The target was a YcfA family protein from Cyanophyceae.

Target sequence: MSKLKKLIKQFLNRPPEVKFEDLRLLLEAFGFEEKRSKGSHHSFRDSQGRTVTVPKKGGQKVKGVYVQQIIDLLNLEEWSDEDTESEEETD

Starting nanobody, numbered sequentially along the chain: QVQLVESGGGSVQAGGSLRLSCAASGVISSIYNMGWFRQAPGKQREFVAAIDLIIGDLYYADSVKGRFTITRDNAKNTMYLQMDSLKPEDTAVYYCNAQSWSPSSGYSDYWGQGTQVTVSS

Predicted structure:
């Protein structure tokens, strides 16, 4: 299972919090870049104008409400097994 | 659903000023970010400025820092872009953008129709 698939499954489990690093890696895999941070808040943007800003709390964690926001922003539920994995069909 | 209506575009000489407005209406309680983008002929749309509506932080593209000021009137649900010291390179169609999210409605990305800004040398 790819690192991306593991991250997506982690988020789809809707944990009450996630590591900021895991959230950053997921967003980066979907083409977002961290553009600015101010205080505890980190803003991410992609090339198509989508954005999300998340607060990182002490201990390098992000609250679960932002997990749900990321699921919706990235449409992760539609990325499931119904998203064809070309790698599995093309050796 | 959200409607965004821009106004305030026009033509000015280099060094001049314009003030753009973007009025938001409809189901606006879920909007968490508003901003301005611009697109010049033959170029990709680029970020100009934004307000994070949750924490109040402001963001500017490097090309406009010190010349443009974004503000918001919460009571009127209107965002403004004050553009000073305009250059011919600022010539573009300027778009208002709003992003919304709630647990019940999910994510939505709204764009205005655009307003033309033309800066002559």
């Amino acid at each position: 299972m790819s690192k991306l698939k593991k991250l997506i499954k982690q988020f789809l489990n809707r944990p009450p919090e996630v590591k900021f690093e895991d959230l950053r890696l997921l967003l980066e895999a979907f083409g977002f870049e961290e553009k600015r941070s101010k205080g505890s808040h980190h803003s991410f943007r992609d090339s198509q104008g989508r954005t999300v800003t998340v607060p990182k709390k002490g201990g390098q964690k992000v609250k679960g409400v932002y997990v749900q926001q990321i699921i919706d922003l990235l449409n992760l539920e539609e990325w499931s097994d119904e998203d064809t994995e070309s790698e599995e069909e093309t050796d | 659903q959200v409607q965004l209506v821009e106004s305030g575009g026009g033509s000015v000489q280099a060094g001049g000023s314009l003030r753009l407005s973007c009025a938001a209406s409809g189901v606006i309680s879920s909007i968490y970010n508003m901003g301005w983008f611009r697109q010049a002929p033959g170029k990709q749309r680029e970020f100009v400025a934004a307000i994070d509506l949750i924490i109040g932080d402001l963001y500017y593209a490097d090309s406009v820092k010190g010349r443009f000021t974004i503000t918001r009137d919460n009571a009127k649900n209107t965002m403004y872009l004050q553009m000073d010291s305009l250059k011919p390179e600022d010539t573009a169609v300027y778009y208002c953008n709003a992003q919304s999210w709630s647990p019940s409605s999910g994510y939505s990305d709204y764009w205005g129709q655009g307003t033309q800004v033309t800066v002559s040398s």

All structures and binding outcomes described here were predicted by computation, and none was measured.

The first design made the substitution I28T in the nanobody's CDR1, where the isoleucine had no consistent contact with the target. Predicted binding placed it above the starting sequence, so it became the template for further substitutions. The threonine made no consistent contact either, leaving the gain unexplained by the interface.

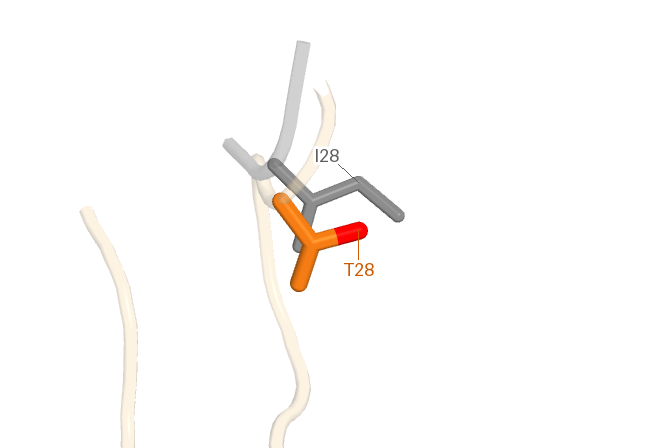
I28T, with the old side chain in gray and the new one in orange; target residues, blue in these close-ups, are too distant to appear here. The close-ups each come from a single predicted structure, whose polar contacts are dashed; the text goes by what most predictions agree on, which may be fewer bonds.

Q99H replaced a CDR3 glutamine that hydrogen-bonded to the backbone of target G49 and T51 and rested against target R50 and T51. With this substitution the modelled complex weakened greatly, and Q99 was kept. The variant could not be placed reliably on the target. A rigid histidine ring probably could not reproduce the backbone bonds of glutamine's flexible amide.

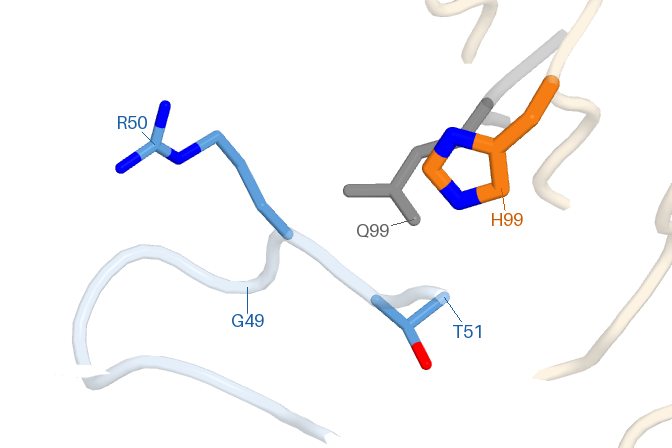
Q99H beside target G49, R50 and T51.

Y32N changed a CDR1 tyrosine that lay against target T51 and hydrogen-bonded to its backbone. The predicted effect on binding was strongly unfavorable, and the template stood. No dependable binding arrangement emerged. Asparagine can form hydrogen bonds, but it may have been too short to reach the same partner.

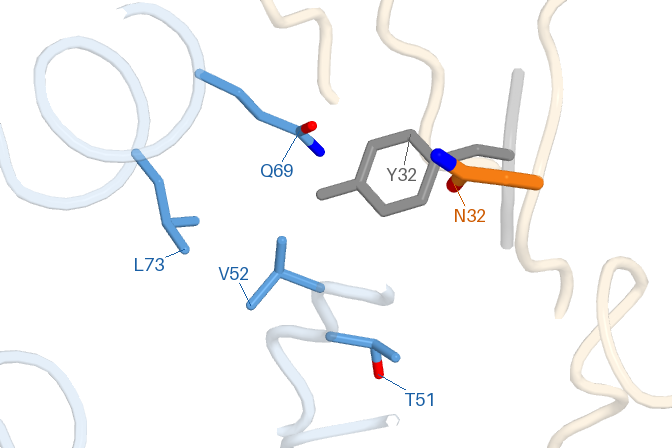
Y32N with target T51, V52, Q69 and L73.

D109G removed a CDR3 aspartate that had no lasting contact with the target. According to the structural model, binding increased, and G109 joined T28 in the template. The glycine also stayed out of contact. Losing a charge or freeing the backbone might have suited the loop, but the contacts offered no explanation.

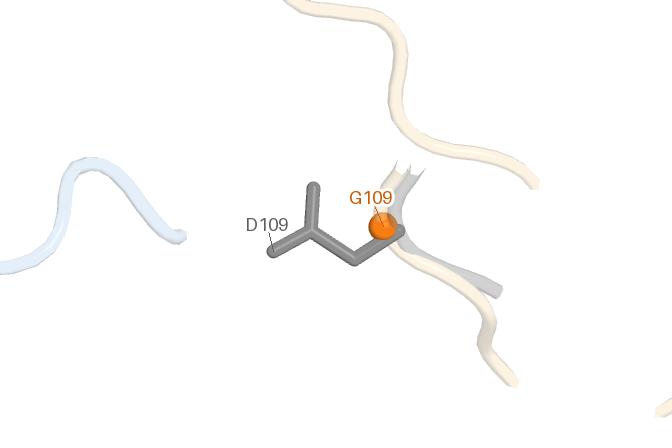
D109G, with no target residue near enough to show.

Y32W put tryptophan in place of the CDR1 tyrosine bonded to the backbone of target T51. Affinity was predicted to fall sharply, so Y32 stayed. The model found no convincing fit for this design. An aromatic ring alone was apparently insufficient, perhaps because tryptophan is bulkier and carries its hydrogen-bond donor in a different place.

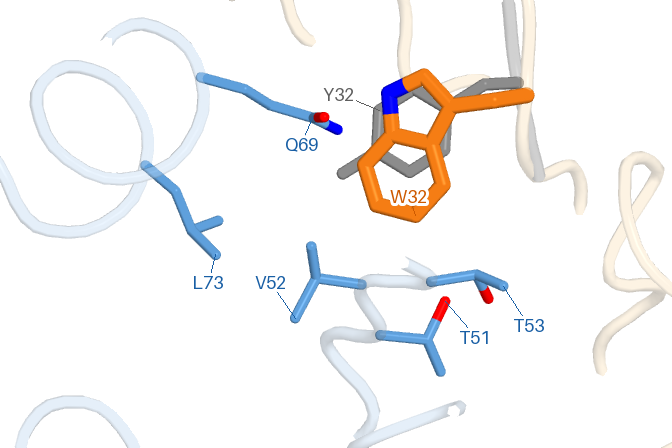
Y32W with target T51, V52, T53, Q69 and L73.

Y32D exchanged the same tyrosine, with its bond to target T51, for an acidic residue. Predicted binding fell far below that of the template, which was retained. The new contacts could not be assigned with confidence. Aspartate is short and normally cannot donate a side-chain hydrogen bond, so it probably could not stand in for the tyrosine hydroxyl.

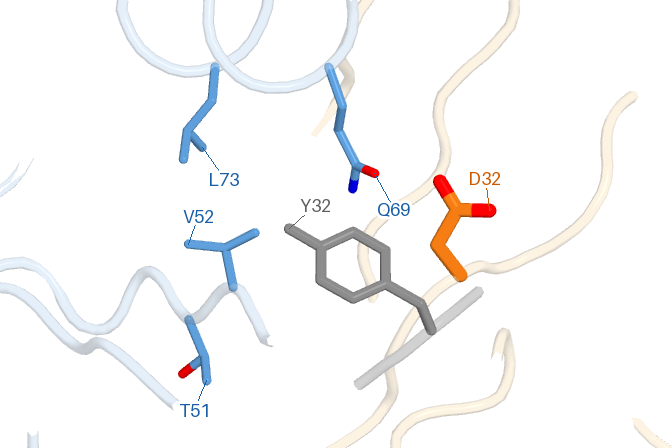
Y32D with target T51, V52, Q69 and L73.

I54V shortened a CDR2 isoleucine that did not regularly touch the target. The modelled complex remained about as strong as before, and the substitution was not adopted. Valine was similarly uninvolved, so the missing carbon seemed to matter little.

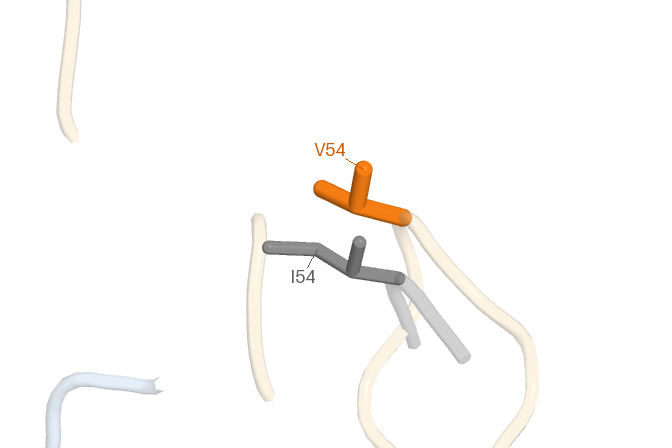
I54V, with no target residue close enough to draw.

Y59V replaced a CDR2 tyrosine that leaned on target R36 and hydrogen-bonded to target S43. The computed effect on binding was favorable, and V59 entered the template. Valine only grazed target R36 and R45, so the gain came despite reduced contact. One possibility is that removing the ring gave target R36 more room to pair with the nanobody's D57.

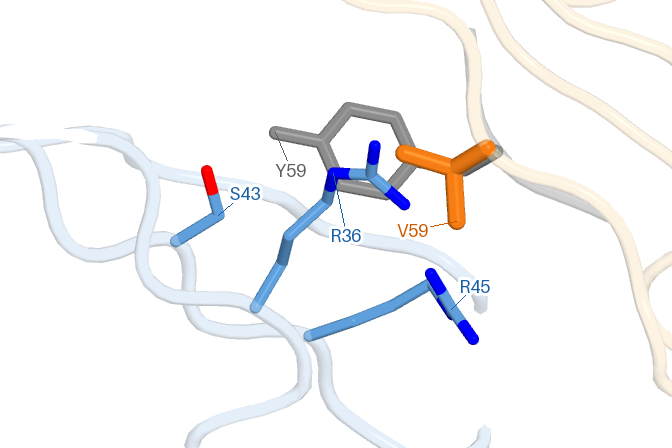
Y59V near target R36, S43 and R45.

D57W altered that CDR2 aspartate, which lay against target R36 and K38 and formed salt bridges with both. In the model, binding was essentially unaffected, and the template kept D57. Tryptophan spread across target R36, S37, K38, H41 and S43, while the backbone of nanobody L58 gained a hydrogen bond to target R36. These interactions plausibly offset the lost salt bridges.

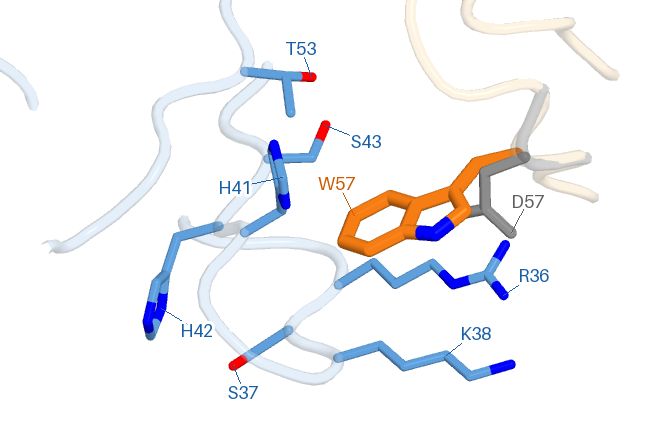
D57W among target R36, S37, K38, H41 and S43.

Y32H placed histidine where the CDR1 tyrosine touched target T51 and bonded to its backbone. Expected affinity dropped steeply, and the design was set aside. Its position on the target was uncertain. Although histidine is both aromatic and polar, its smaller ring probably lacked tyrosine's reach.

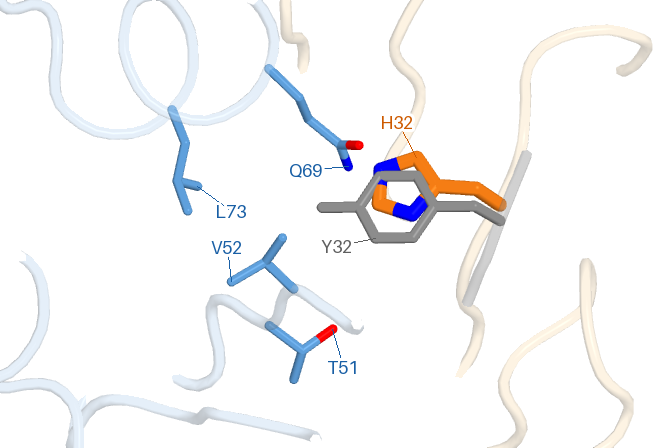
Y32H with target T51, V52, Q69 and L73.

D52G removed the CDR2 side chain that hydrogen-bonded to target T53. The prediction put this design well below the template, so D52 remained. Glycine merely brushed target R45, and the surrounding contacts shifted. Target R45 lost its packing with nanobody F47 and instead engaged nanobody N33 by a hydrogen bond, D57 by a salt bridge and V59 by packing. Nanobody D57 lost its bridge to target R36, and nanobody Q99 lost a hydrogen bond to target T51. The aspartate therefore seemed to help align the wider interface.

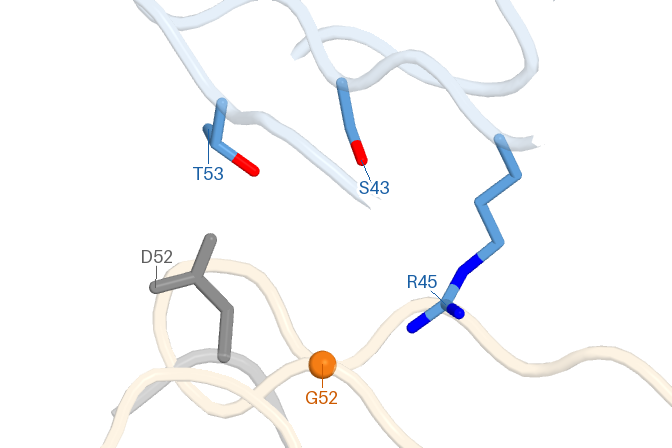
D52G near target S43, R45 and T53.

L58I swapped a CDR2 leucine, in marginal contact with target R36, for its isomer. The predicted complex became much weaker, and L58 was kept. No trustworthy binding geometry resulted, and the leucine's faint contact did not explain such a loss. Isoleucine branches closer to the backbone, which might have disturbed the shape of CDR2.

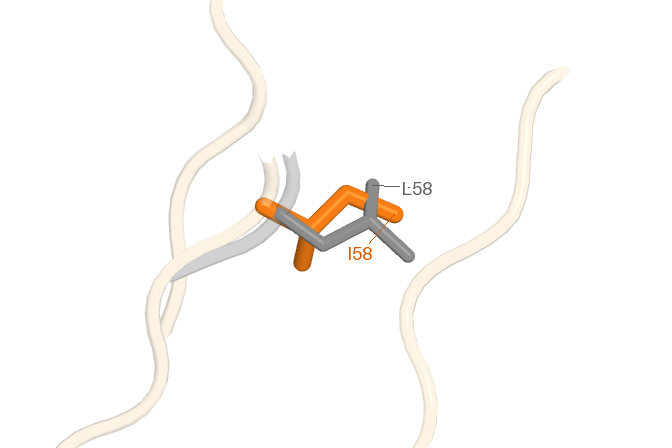
L58I laid onto the template's pose, with no target residue near enough to draw.

Y32K introduced lysine at the CDR1 tyrosine that packed against target T51 and bonded to its backbone. The computed effect was highly unfavorable, leaving the template unchanged. The model could not settle on a reliable complex. Lysine has length and a hydrogen-bond donor, but the results with asparagine, tryptophan, aspartate, histidine and lysine together suggested a need for tyrosine's particular pairing of ring and hydroxyl.

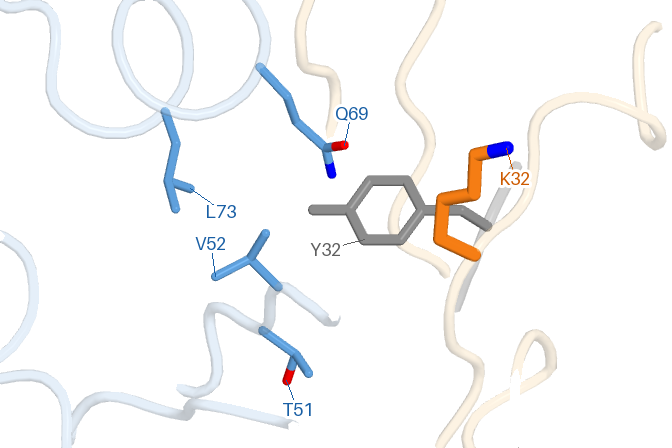
Y32K with target T51, V52, Q69 and L73.

D57K reversed the charge of the CDR2 aspartate that bridged target R36 and K38. According to the model, binding decreased, and D57 stayed. Lysine still lay against target K38, but both salt bridges were gone. Unlike tryptophan, it offered no broad packing in exchange, and its positive charge was probably unwelcome beside two basic residues.

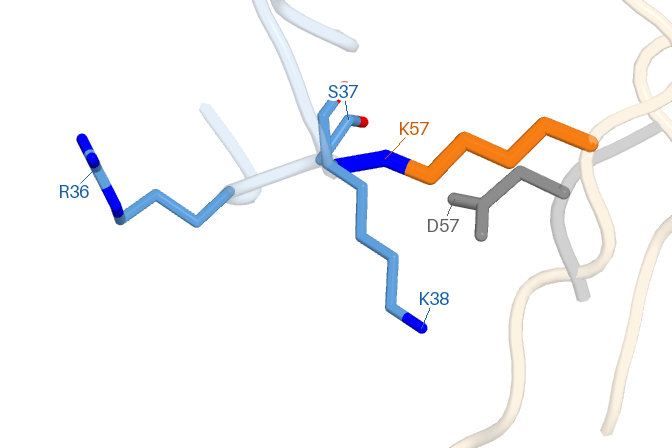
D57K beside target R36, S37 and K38.

W101F changed a CDR3 tryptophan that sat against the target's helical residues V65, Q68, Q69 and D72 and hydrogen-bonded to the last of these. Affinity was expected to decrease greatly, so W101 was retained. Phenylalanine still touched target V65, Q68 and Q69 but no longer reached target D72. Its smaller ring lacks the indole NH, which likely explained the loss, and new packing between nanobody I54 and target H41 did not compensate.

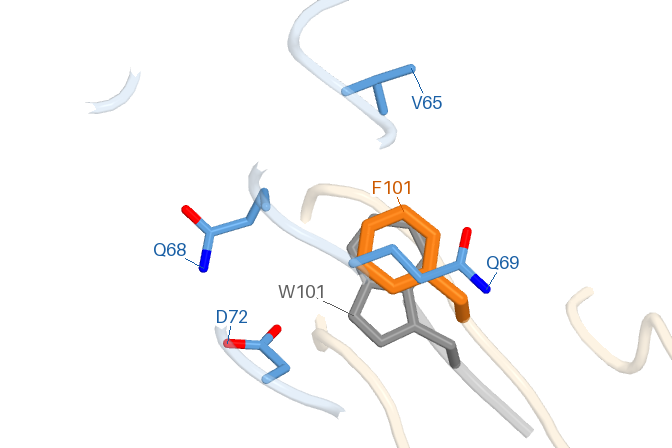
W101F against target V65, Q68, Q69 and D72.

G56D added an acidic side chain at a CDR2 glycine with no persistent target contact. Predicted binding placed it above the template, and D56 was carried forward. The aspartate made only glancing contact with target K38. With no salt bridge evident, longer-range attraction to the target's basic R36 and K38 patch was a plausible reason.

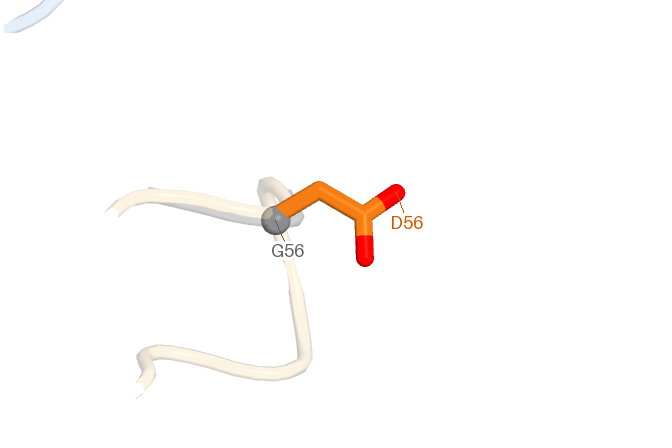
G56D, with no target residue close enough to be shown.

Y107A trimmed a CDR3 tyrosine that nestled against target R50, D72 and L73. The modelled complex weakened severely, and Y107 stayed. Alanine touched only target D72, and nanobody Q99 lost a hydrogen bond to target T51. The ring probably filled the space between the target's strand and helix, helping to hold nearby bonds in place.

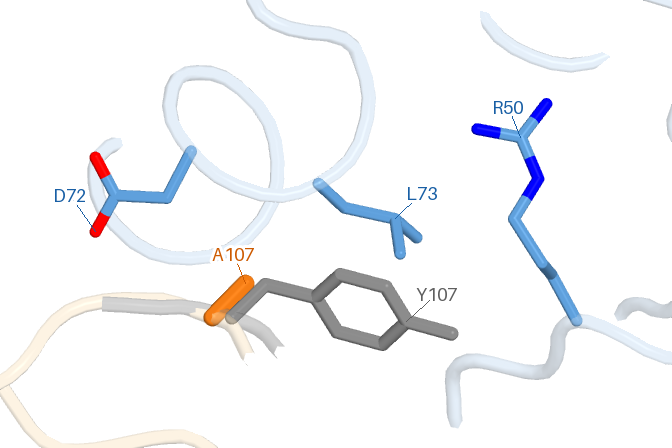
Y107A with target R50, D72 and L73.

The best design overall combined I28T, G56D, Y59V and D109G. It had a confidently modelled interface and was predicted to bind far better than the starting nanobody.

Final sequence: QVQLVESGGGSVQAGGSLRLSCAASGVTSSIYNMGWFRQAPGKQREFVAAIDLIIDDLVYADSVKGRFTITRDNAKNTMYLQMDSLKPEDTAVYYCNAQSWSPSSGYSGYWGQGTQVTVSS

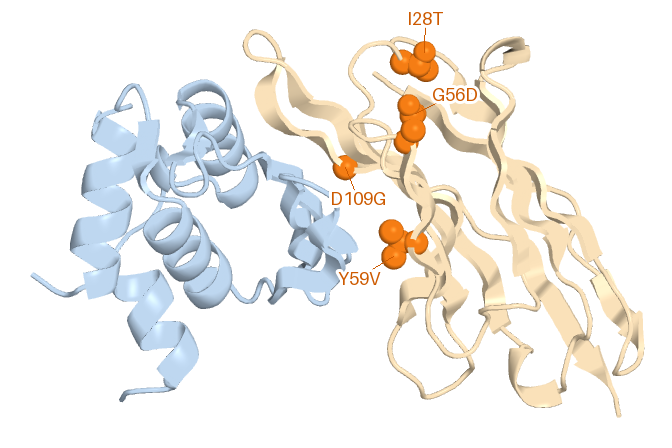
The final complex, with the target in pale blue, the nanobody in pale orange and the side chains that differ from the start as orange spheres.

The predictions favored a binder that gripped the target's strand around T51 through backbone hydrogen bonds from a tyrosine at binder position 32 and a glutamine at 99. Binder N33, F37 and F47 added packing against target T51, G49 and R45, respectively, although none was varied. Large aromatics were preferred in CDR3, with W101 covering the helix and bonding to target D72, and binder Y107 spanning target R50, D72 and L73.

In CDR2, the predictions favored acidic side chains: D52 to bond with target S43 and T53, and binder D56 and D57 near the basic patch of target R36 and K38. Binder I55 packed alongside, against target K38 and H41. Tryptophan served about as well as aspartate at binder position 57, and valine was preferred to tyrosine at 59, while T28 and G109 helped for reasons the contacts did not reveal. The changes to avoid in the binder, by these predictions, were replacing Y32 or Q99, shrinking W101 or Y107, removing the D52 side chain, putting a positive charge at 57, and exchanging L58 for isoleucine.